# Mutating a helical minibinder against a cupin domain

The surface covered by this binder was a largely hydrophobic stretch of β-strands, bordered by loops and a charged N-terminal segment. It belonged to a cupin type-2 domain-containing protein from the unclassified Microgenomates group.

Target sequence: MKLIHSKTIPFQTVNHVGSTVQKKVLIDKGIIPSLEKFSLATFKPGESAPSHVHTSMYEVYFVDQGLITFTVSSKKIELQKGDCLIIEPNEEHAAINTTQSPTHLIYLGIANG

Starting binder, 72 residues: DEDDEEDIEILKALIRMYVSLEERFNKGDPFIQKILSSVREILKIRVESIGDEEIEKIFEKIMEEAEEEEKQ

The two are predicted to dock like this:
């Protein structure tokens, strides 16, 4: 088993048009059964991740610091530190930091199958 | 040691996430158990690499509780 330390992994911009959100992928697909991705994400004030959907994956978001607003199937959900949001397959979702402080999230993508 | 600080903070955040999932969601839901299992596997890999004594103790408790639940 091989661990790559977090400090050696650079942040990268999420691959969505118009987004400047930074992520750090710590575990990618193929390492842990059913785990598609384990990432850290940082939303600066005003940053957003555009709407998207997955057909066969659950997404789990945990707010480690700050506040974040999700829109899930057109419903607005505000999360704070300690909150966890589970997004089921086929639920369209987007996120935005409407506050003046950075927000830090943990993200897991988990295959439904 | 200073190089480990970020990884230690990540471990602490994962533990906070694990506790939040256990407290706020139905553990009888097979999907919640799948999420908890995935977090435990992530923790296992990272705890073995870092060697923080307090975190190892917390992780051992998490694993013991999970194993007891599997016997039911």
């Amino acid at each position: 088993m091989k661990l790559i330390h977090s400090k050696t992994i650079p942040f990268q911009t999420v691959n969505h048009v118009g987004s400047t959100v930074q992520k750090k992928v710590l575990i990618d697909k193929g390492i842990i059964p059913s785990l598609e991705k384990f990432s850290l994400a940082t939303f600066k004030p005003g940053e957003s991740a555009p709407s998207h959907v997955h057909t066969s994956m659950y997404e789990v978001y945990f707010v480690d610091q700050g506040l974040i607003t999700f829109t899930v199937s057109s419903k607005k959900i505000e999360l704070q530190k300690g909150d966890c949001l589970i997004i089921e397959p086929n639920e369209e979702h987007a996120a935005i930091n409407t506050t003046q402080s950075p927000t830090h999230l943990i993200y897991l993508g988990i295959a439904n199958g | 040691d200073e190089d480990d600080e970020e990884d230690i903070e990540i471990l602490k955040a994962l533990i906070r996430m694990y506790v939040s999932l256990e407290e706020r969601f139905n553990k009888g839901d097979p999907f919640i158990q799948k999420i908890l299992s995935s977090v435990r596997e992530i923790l296992k890999i990272r705890v073995e690499s870092i060697g923080d004594e307090e975190i190892e103790k917390i992780f051992e408790k998490i694993m013991e509780e999970a194993e007891e639940e599997e016997k039911q």

Binder helices 1 and 2 lay across the site, while helix 3 made no steady contact. All structures and binding effects here were computed by a model, not measured. In each round, a script mutated the parent sequence, meaning the best design so far. Target residues are labelled as such, and all others are the binder's.

## Round 1: D7P/S38T/E48Y

Predicted affinity fell with D7P/S38T/E48Y. In helix 1, D7 had hydrogen-bonded to target H5 and the S6 backbone. Proline could not make those bonds and may have strained the helix. In helix 2, T38 gained packing on target L35 and I110, while position 48 stayed off the interface.

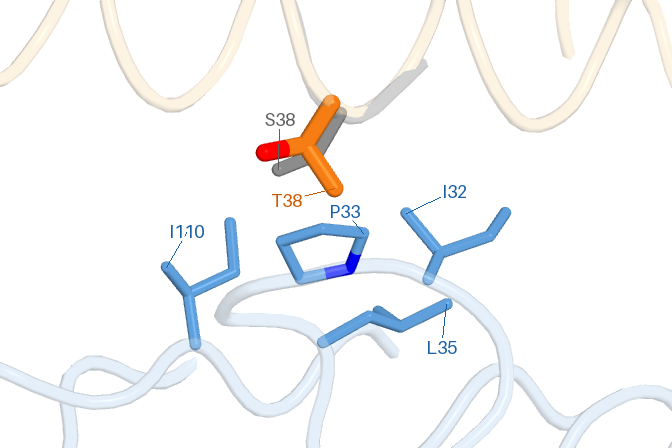
S38T near target L35 and I110, with the old side chain gray, the new one orange and target residues blue. Here and below, any dashes link polar atoms that lie close in one sampled model; the text counts only contacts that most of the models share.

## Round 2: D3E/D7N/S49Q

D3E/D7N/S49Q lowered predicted affinity. E3 lost the salt bridge that D3 had made with target K7, and N7 held no steady contact. A loosened start to helix 1 may have outweighed the new hydrogen bond from Q49, in helix 2, to the target K2 backbone.

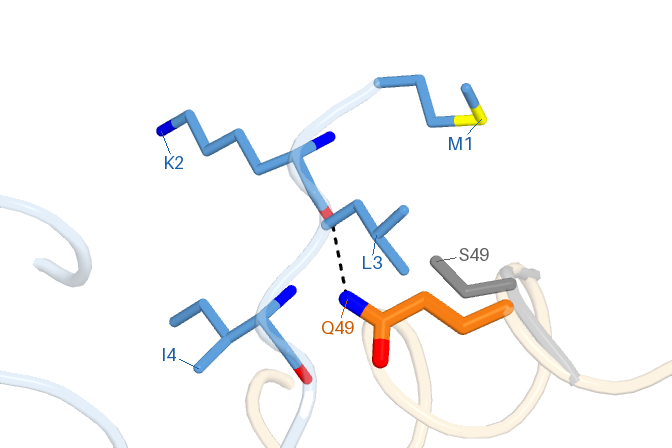
S49Q beside target K2 and L3.

## Round 3: S20A/F31I/S49Q

Predicted affinity rose with S20A/F31I/S49Q, which became the parent sequence. The contacts offered little explanation. A20 gave up a hydrogen bond to the target G82 backbone, I31 kept target Y58 but lost I86, and Q49 still packed on target L3. Alanine's preference for helices may have helped.

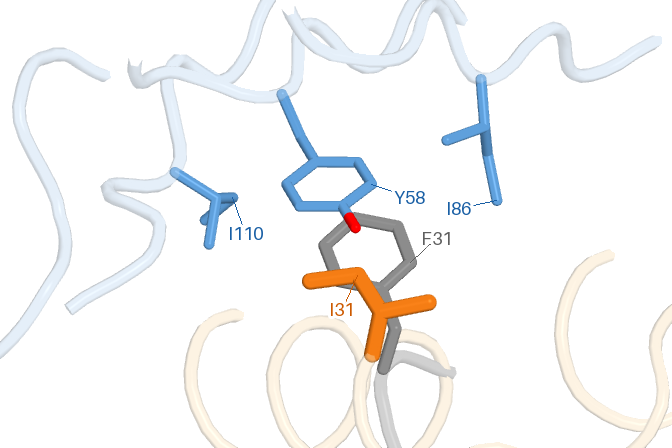
F31I with target Y58, I86 and I110.

## Round 4: D4E/I32R/E41P/I50L

D4E/I32R/E41P/I50L brought a large fall in predicted affinity. Positions 4, 32 and 50 lost only marginal contacts, and P41 still touched target I32. Proline lacks the backbone NH needed in mid-helix, however, so distortion of helix 2 was a plausible cause.

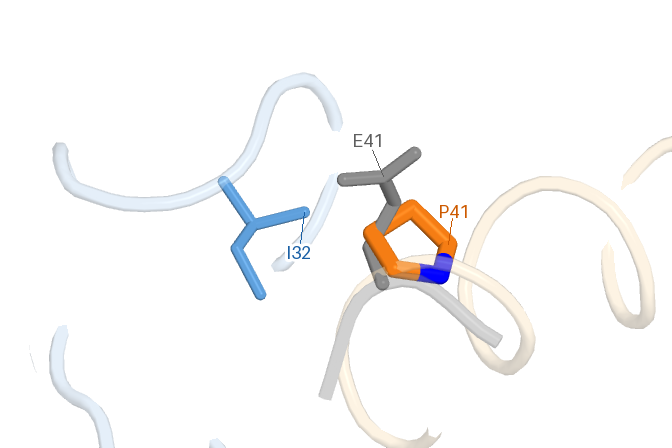
E41P next to target I32.

## Round 5: D4N/D7H/M17Q/Q49Y

With D4N/D7H/M17Q/Q49Y, predicted affinity fell sharply. M17, in helix 1, had nestled among target V60, F62, I106 and L108. Polar Q17 kept only F62 of these, probably a poor trade despite a hydrogen bond to the target V63 backbone. H7 also lost the aspartate's hydrogen bonds, although Y49 gained one to target H5.

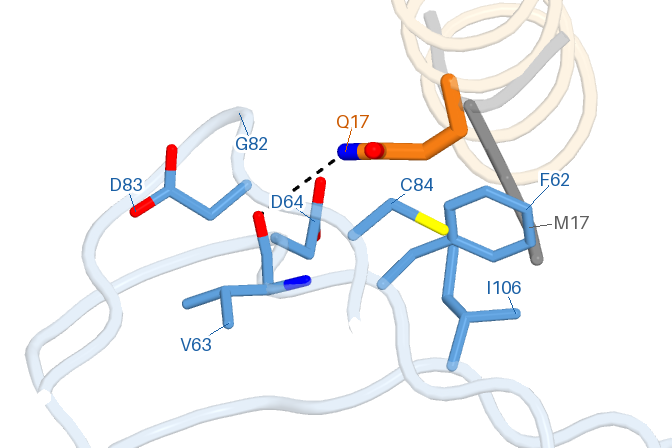
M17Q among target F62, V63 and I106.

## Round 6: D3E/S38V/I58Q

Predicted affinity held about level with D3E/S38V/I58Q, so the parent sequence stayed. V38 packed against target L35 and I110 where serine had made little contact, but E3 lost the salt bridge to target K7. These effects may have cancelled. Position 58, in helix 3, remained away from the target.

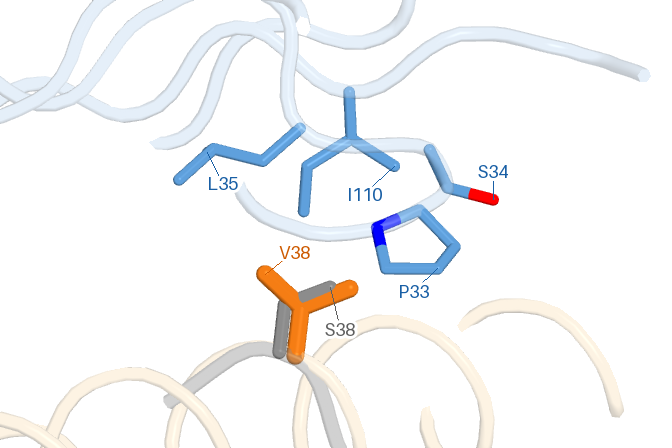
S38V with target L35 and I110.

## Round 7: D3E/E6Y/S38V/E41A

D3E/E6Y/S38V/E41A raised predicted affinity and was carried forward. Y6 replaced a salt bridge to target K24 with a hydrogen bond and laid its ring against target S6 and K7. E2 picked up the K7 salt bridge, V38 again packed well, and A41 still reached target I32. Comparison with round 6 suggested a role for E6Y or E41A, without separating them.

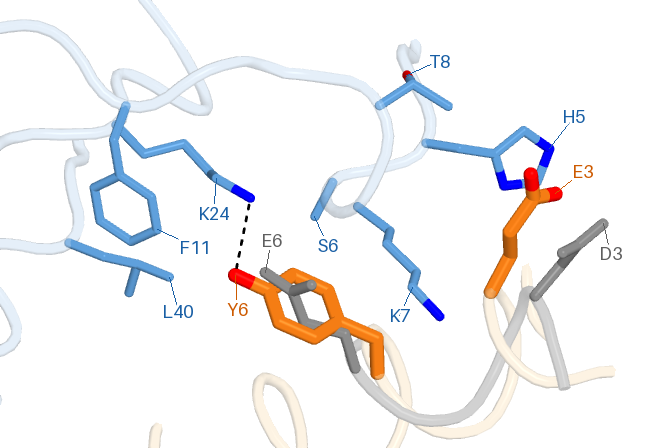
E6Y and D3E near target S6, K7 and K24.

## Round 8: Y6E/M17L/K34R

Predicted affinity dropped with Y6E/M17L/K34R. Branched L17 touched target F62 and C84 but missed I106 and L108, which the longer methionine had reached. E6 regained its salt bridge but lost packing on target K7. These losses apparently outweighed R34's added contacts with target S34 and N112.

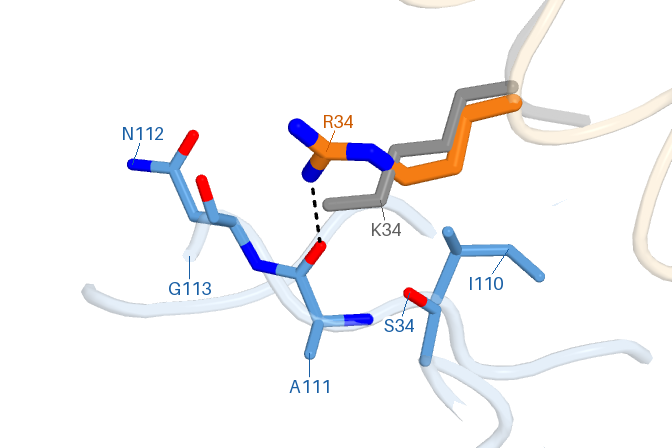
K34R beside target S34, I110, A111 and N112.

## Round 9: D7N/G28K/R46F/I55L

D7N/G28K/R46F/I55L produced a rise in predicted affinity and became the new parent sequence. In helix 2, R46 had hydrogen-bonded to target S6, whereas F46 packed on target I4 and F38. Covering those hydrophobic residues was the likeliest gain, though it was not tested alone. N7 kept a hydrogen bond to target S6, and positions 28 and 55 made no steady contact.

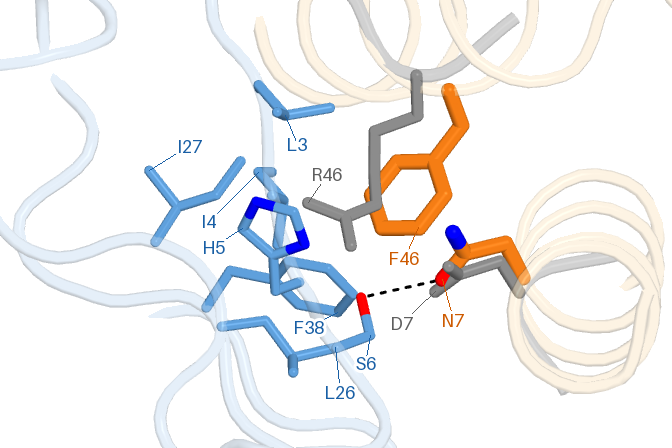
R46F and D7N with target I4, S6 and F38.

## Round 10: E2D/Y6E/I32V/A41E

Predicted affinity declined with E2D/Y6E/I32V/A41E. D2 kept the salt bridge to target K7, and contacts at 32 and 41 changed little. As in round 8, E6 exchanged tyrosine's packing on target K7 for a salt bridge to K24, hinting that the ring was worth more than the charge. R16 also lost its salt bridge to target D64.

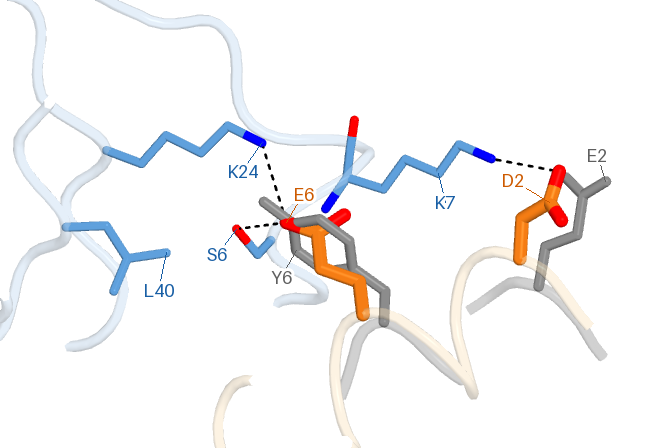
Y6E and E2D near target S6, K7 and K24.

## Round 11: L14I/M17F/F25V/I45K

L14I/M17F/F25V/I45K reduced predicted affinity. F17 kept methionine's partners and added target C84, but its neighbor I14 lost target I106. In the loop after helix 1, V25 no longer reached target C84 and I86, and in helix 2, K45 lost target I4. The lost hydrophobic packing could explain the fall, leaving F17's own effect unclear.

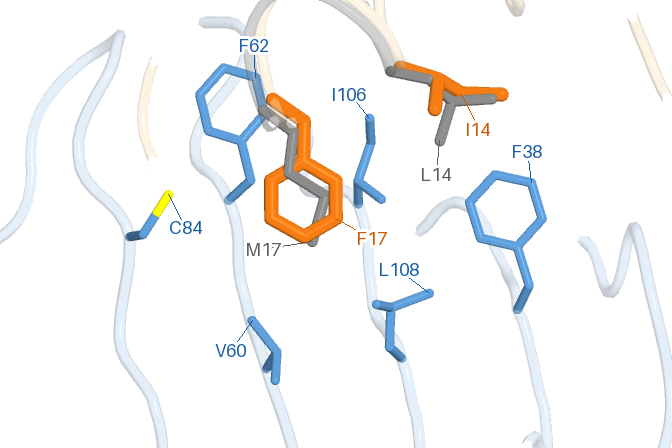
M17F and L14I with target F38, F62, C84 and I106.

## Round 12: Y6F/N7D/I31A/I35R

Predicted affinity fell steeply with Y6F/N7D/I31A/I35R, and the model could not place the binder reliably, so the new contacts were unknown. I35 had sat against target V60, I86 and I110, a greasy patch likely to resist a buried charge. The mutations also shortened the side chain facing target Y58 and removed the hydroxyl from Y6.

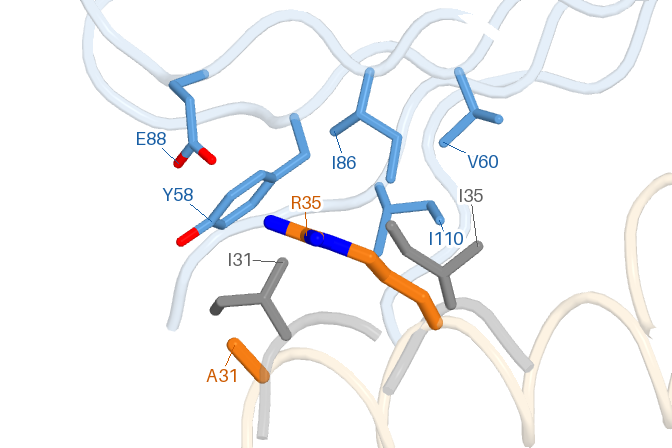
I35R and I31A near target Y58, V60, I86 and I110.

## Round 13: A13M/I31L/V38F/F46S

A large fall in predicted affinity followed A13M/I31L/V38F/F46S. S46 lost the ring's packing on target I4 and F38, a likely cost. The binder's F38 touched more of the target loop from I32 to L35 but may have crowded it, since A41 lost contact there. M13 met target D64, and L31 stayed on target Y58.

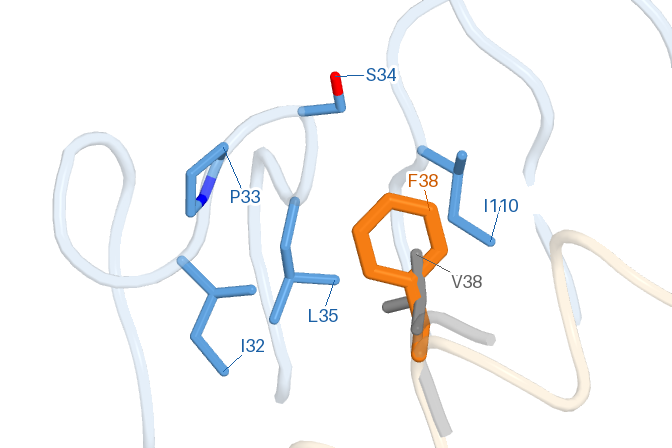
V38F against target I32, S34, L35 and I110.

## Round 14: F25P/I50L/K61E/E64K

F25P/I50L/K61E/E64K sent predicted affinity down. Only position 25 had been at the interface, and proline abandoned its packing on target C84 and I86. Neighboring R24 lost its links to target G82 and D83, suggesting that the loop had shifted.

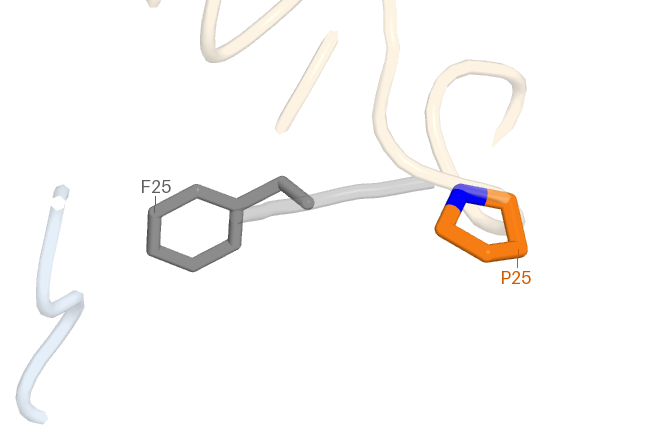
F25P, with the old binder laid onto the new pose and no target residue close enough to draw.

## Round 15: A13F/R16V/K34A/V38I

Predicted affinity was lower with A13F/R16V/K34A/V38I. V16 could not keep arginine's salt bridge to target D64, and A34 lost lysine's packing on target I110 and hydrogen bond to the A111 backbone. New packing by F13 on target D64 and I38 on target S34 apparently did not compensate.

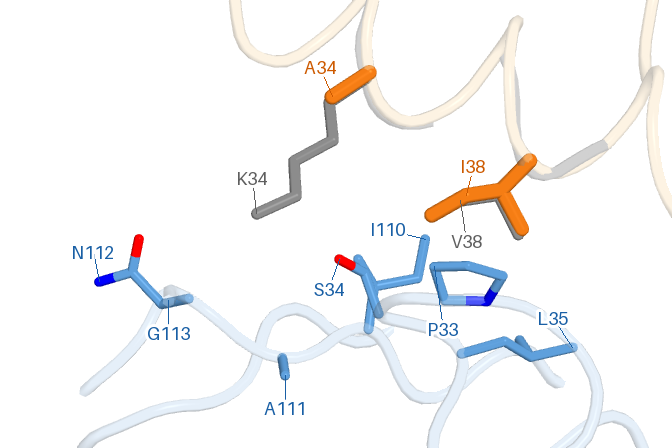
V38I and K34A near target S34, L35, I110 and A111.

## Round 16: E2N/E3D/I35Y/I42V

With E2N/E3D/I35Y/I42V, predicted affinity fell a long way. N2 lost the salt bridge to target K7, and D3 lost hydrogen bonds to the nearby target backbone. In helix 2, the shorter V42 no longer reached target I32 or L35. Y35 added target Y58 to its contacts, though its bulk may have fitted poorly.

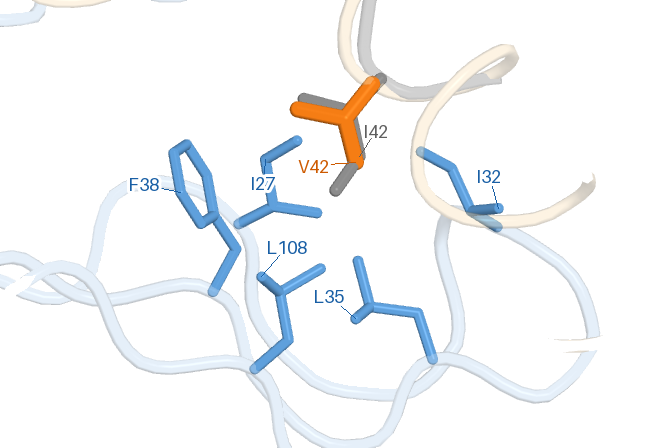
I42V among target I27, I32, L35 and F38.

## Round 17: I10R/R24N/I42V/F46Y

Predicted affinity went down with I10R/R24N/I42V/F46Y. R10 gained a salt bridge to target D64 but left target L26, and N24 lost arginine's bonds to target G82 and D83. V42 again missed target L35, and Y46 lost target I4. Any of these losses could have contributed.

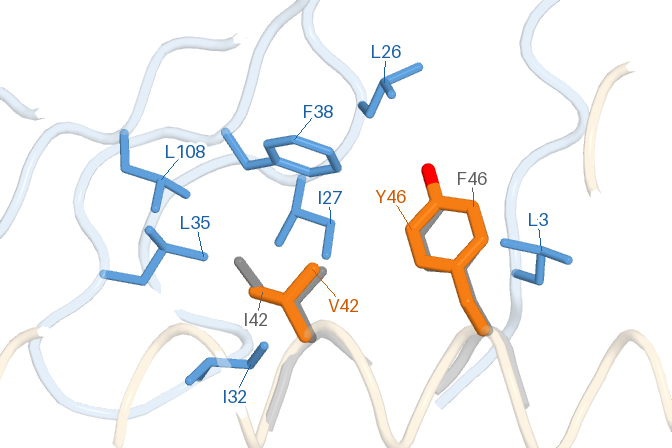
I42V and F46Y with target I27, L35 and F38.

## Round 18: E3L/Y6R/I45V

E3L/Y6R/I45V caused a fall in predicted affinity. R6 put a positive charge close to target K24, where repulsion was likely. L3 kept its packing but lost hydrogen bonds to the target S6 and K7 backbone, while V45 traded target I32 for K2.

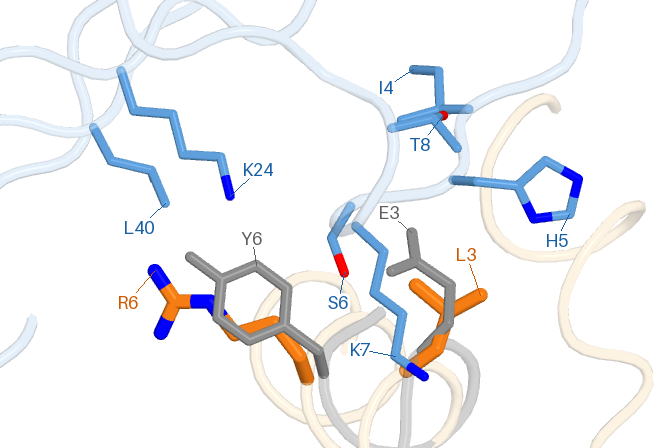
E3L and Y6R near target S6, K7 and K24.

## Round 19: N7D/N26D/I32V/S37N

Predicted affinity was essentially unchanged by N7D/N26D/I32V/S37N, and the parent sequence was kept. D7 retained a hydrogen bond to target S6 and added a salt bridge to target K2, while E3 lost a bond to the target K7 backbone. The other mutated positions had little or no contact.

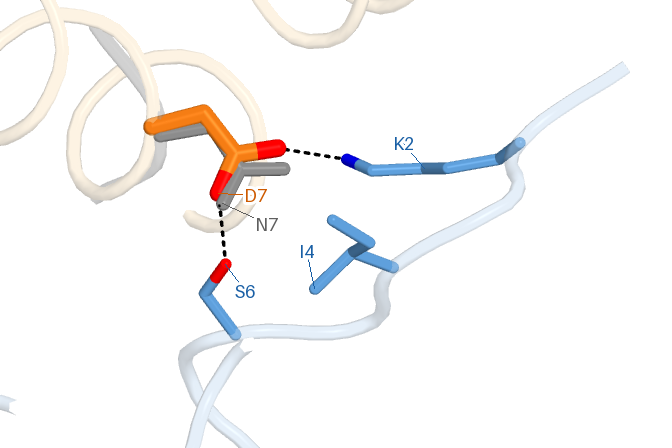
N7D with target K2 and S6.

## What the predictions favor for this target

The best design came from round 9 and combined the mutations of rounds 3, 7 and 9. Its predicted affinity was far above the starting binder's, and its interface was modelled with confidence.

Final sequence: DEEDEYNIEILKALIRMYVALEERFNKKDPIIQKILSVVRAILKIFVEQIGDEELEKIFEKIMEEAEEEEKQ

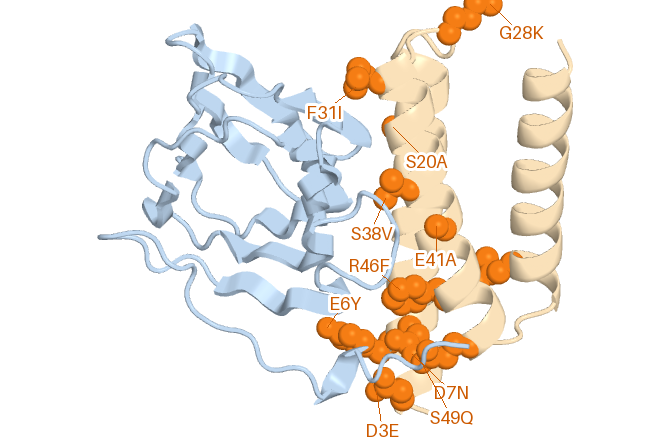
The final complex, with the target pale blue, the binder pale orange and side chains that differ from the start as orange spheres.

Because mutations came in groups, these preferences are inferences. The predictions favored a continuous hydrophobic face. Helix 1 supplied I10, L14 and a long nonpolar M17 reaching target I106 and L108, and the loop's F25 covered target C84 and I86. Helix 2 supplied isoleucines at 31, 35, 42 and 45, a compact valine at 38, and a phenylalanine at 46 against target I4 and F38.

At the rim, they favored acidic residues at 2 and 3 near target K7, tyrosine at 6, and asparagine or aspartate at 7 to bond with target S6. R16 and R24 paired with target D64 and D83, and K34 reached the target A111 backbone.

The changes to avoid, by these predictions, were prolines in the binding helices or at 25, polar or charged residues in the hydrophobic center, smaller side chains at 25, 42 or 46, and positive charge beside target K24.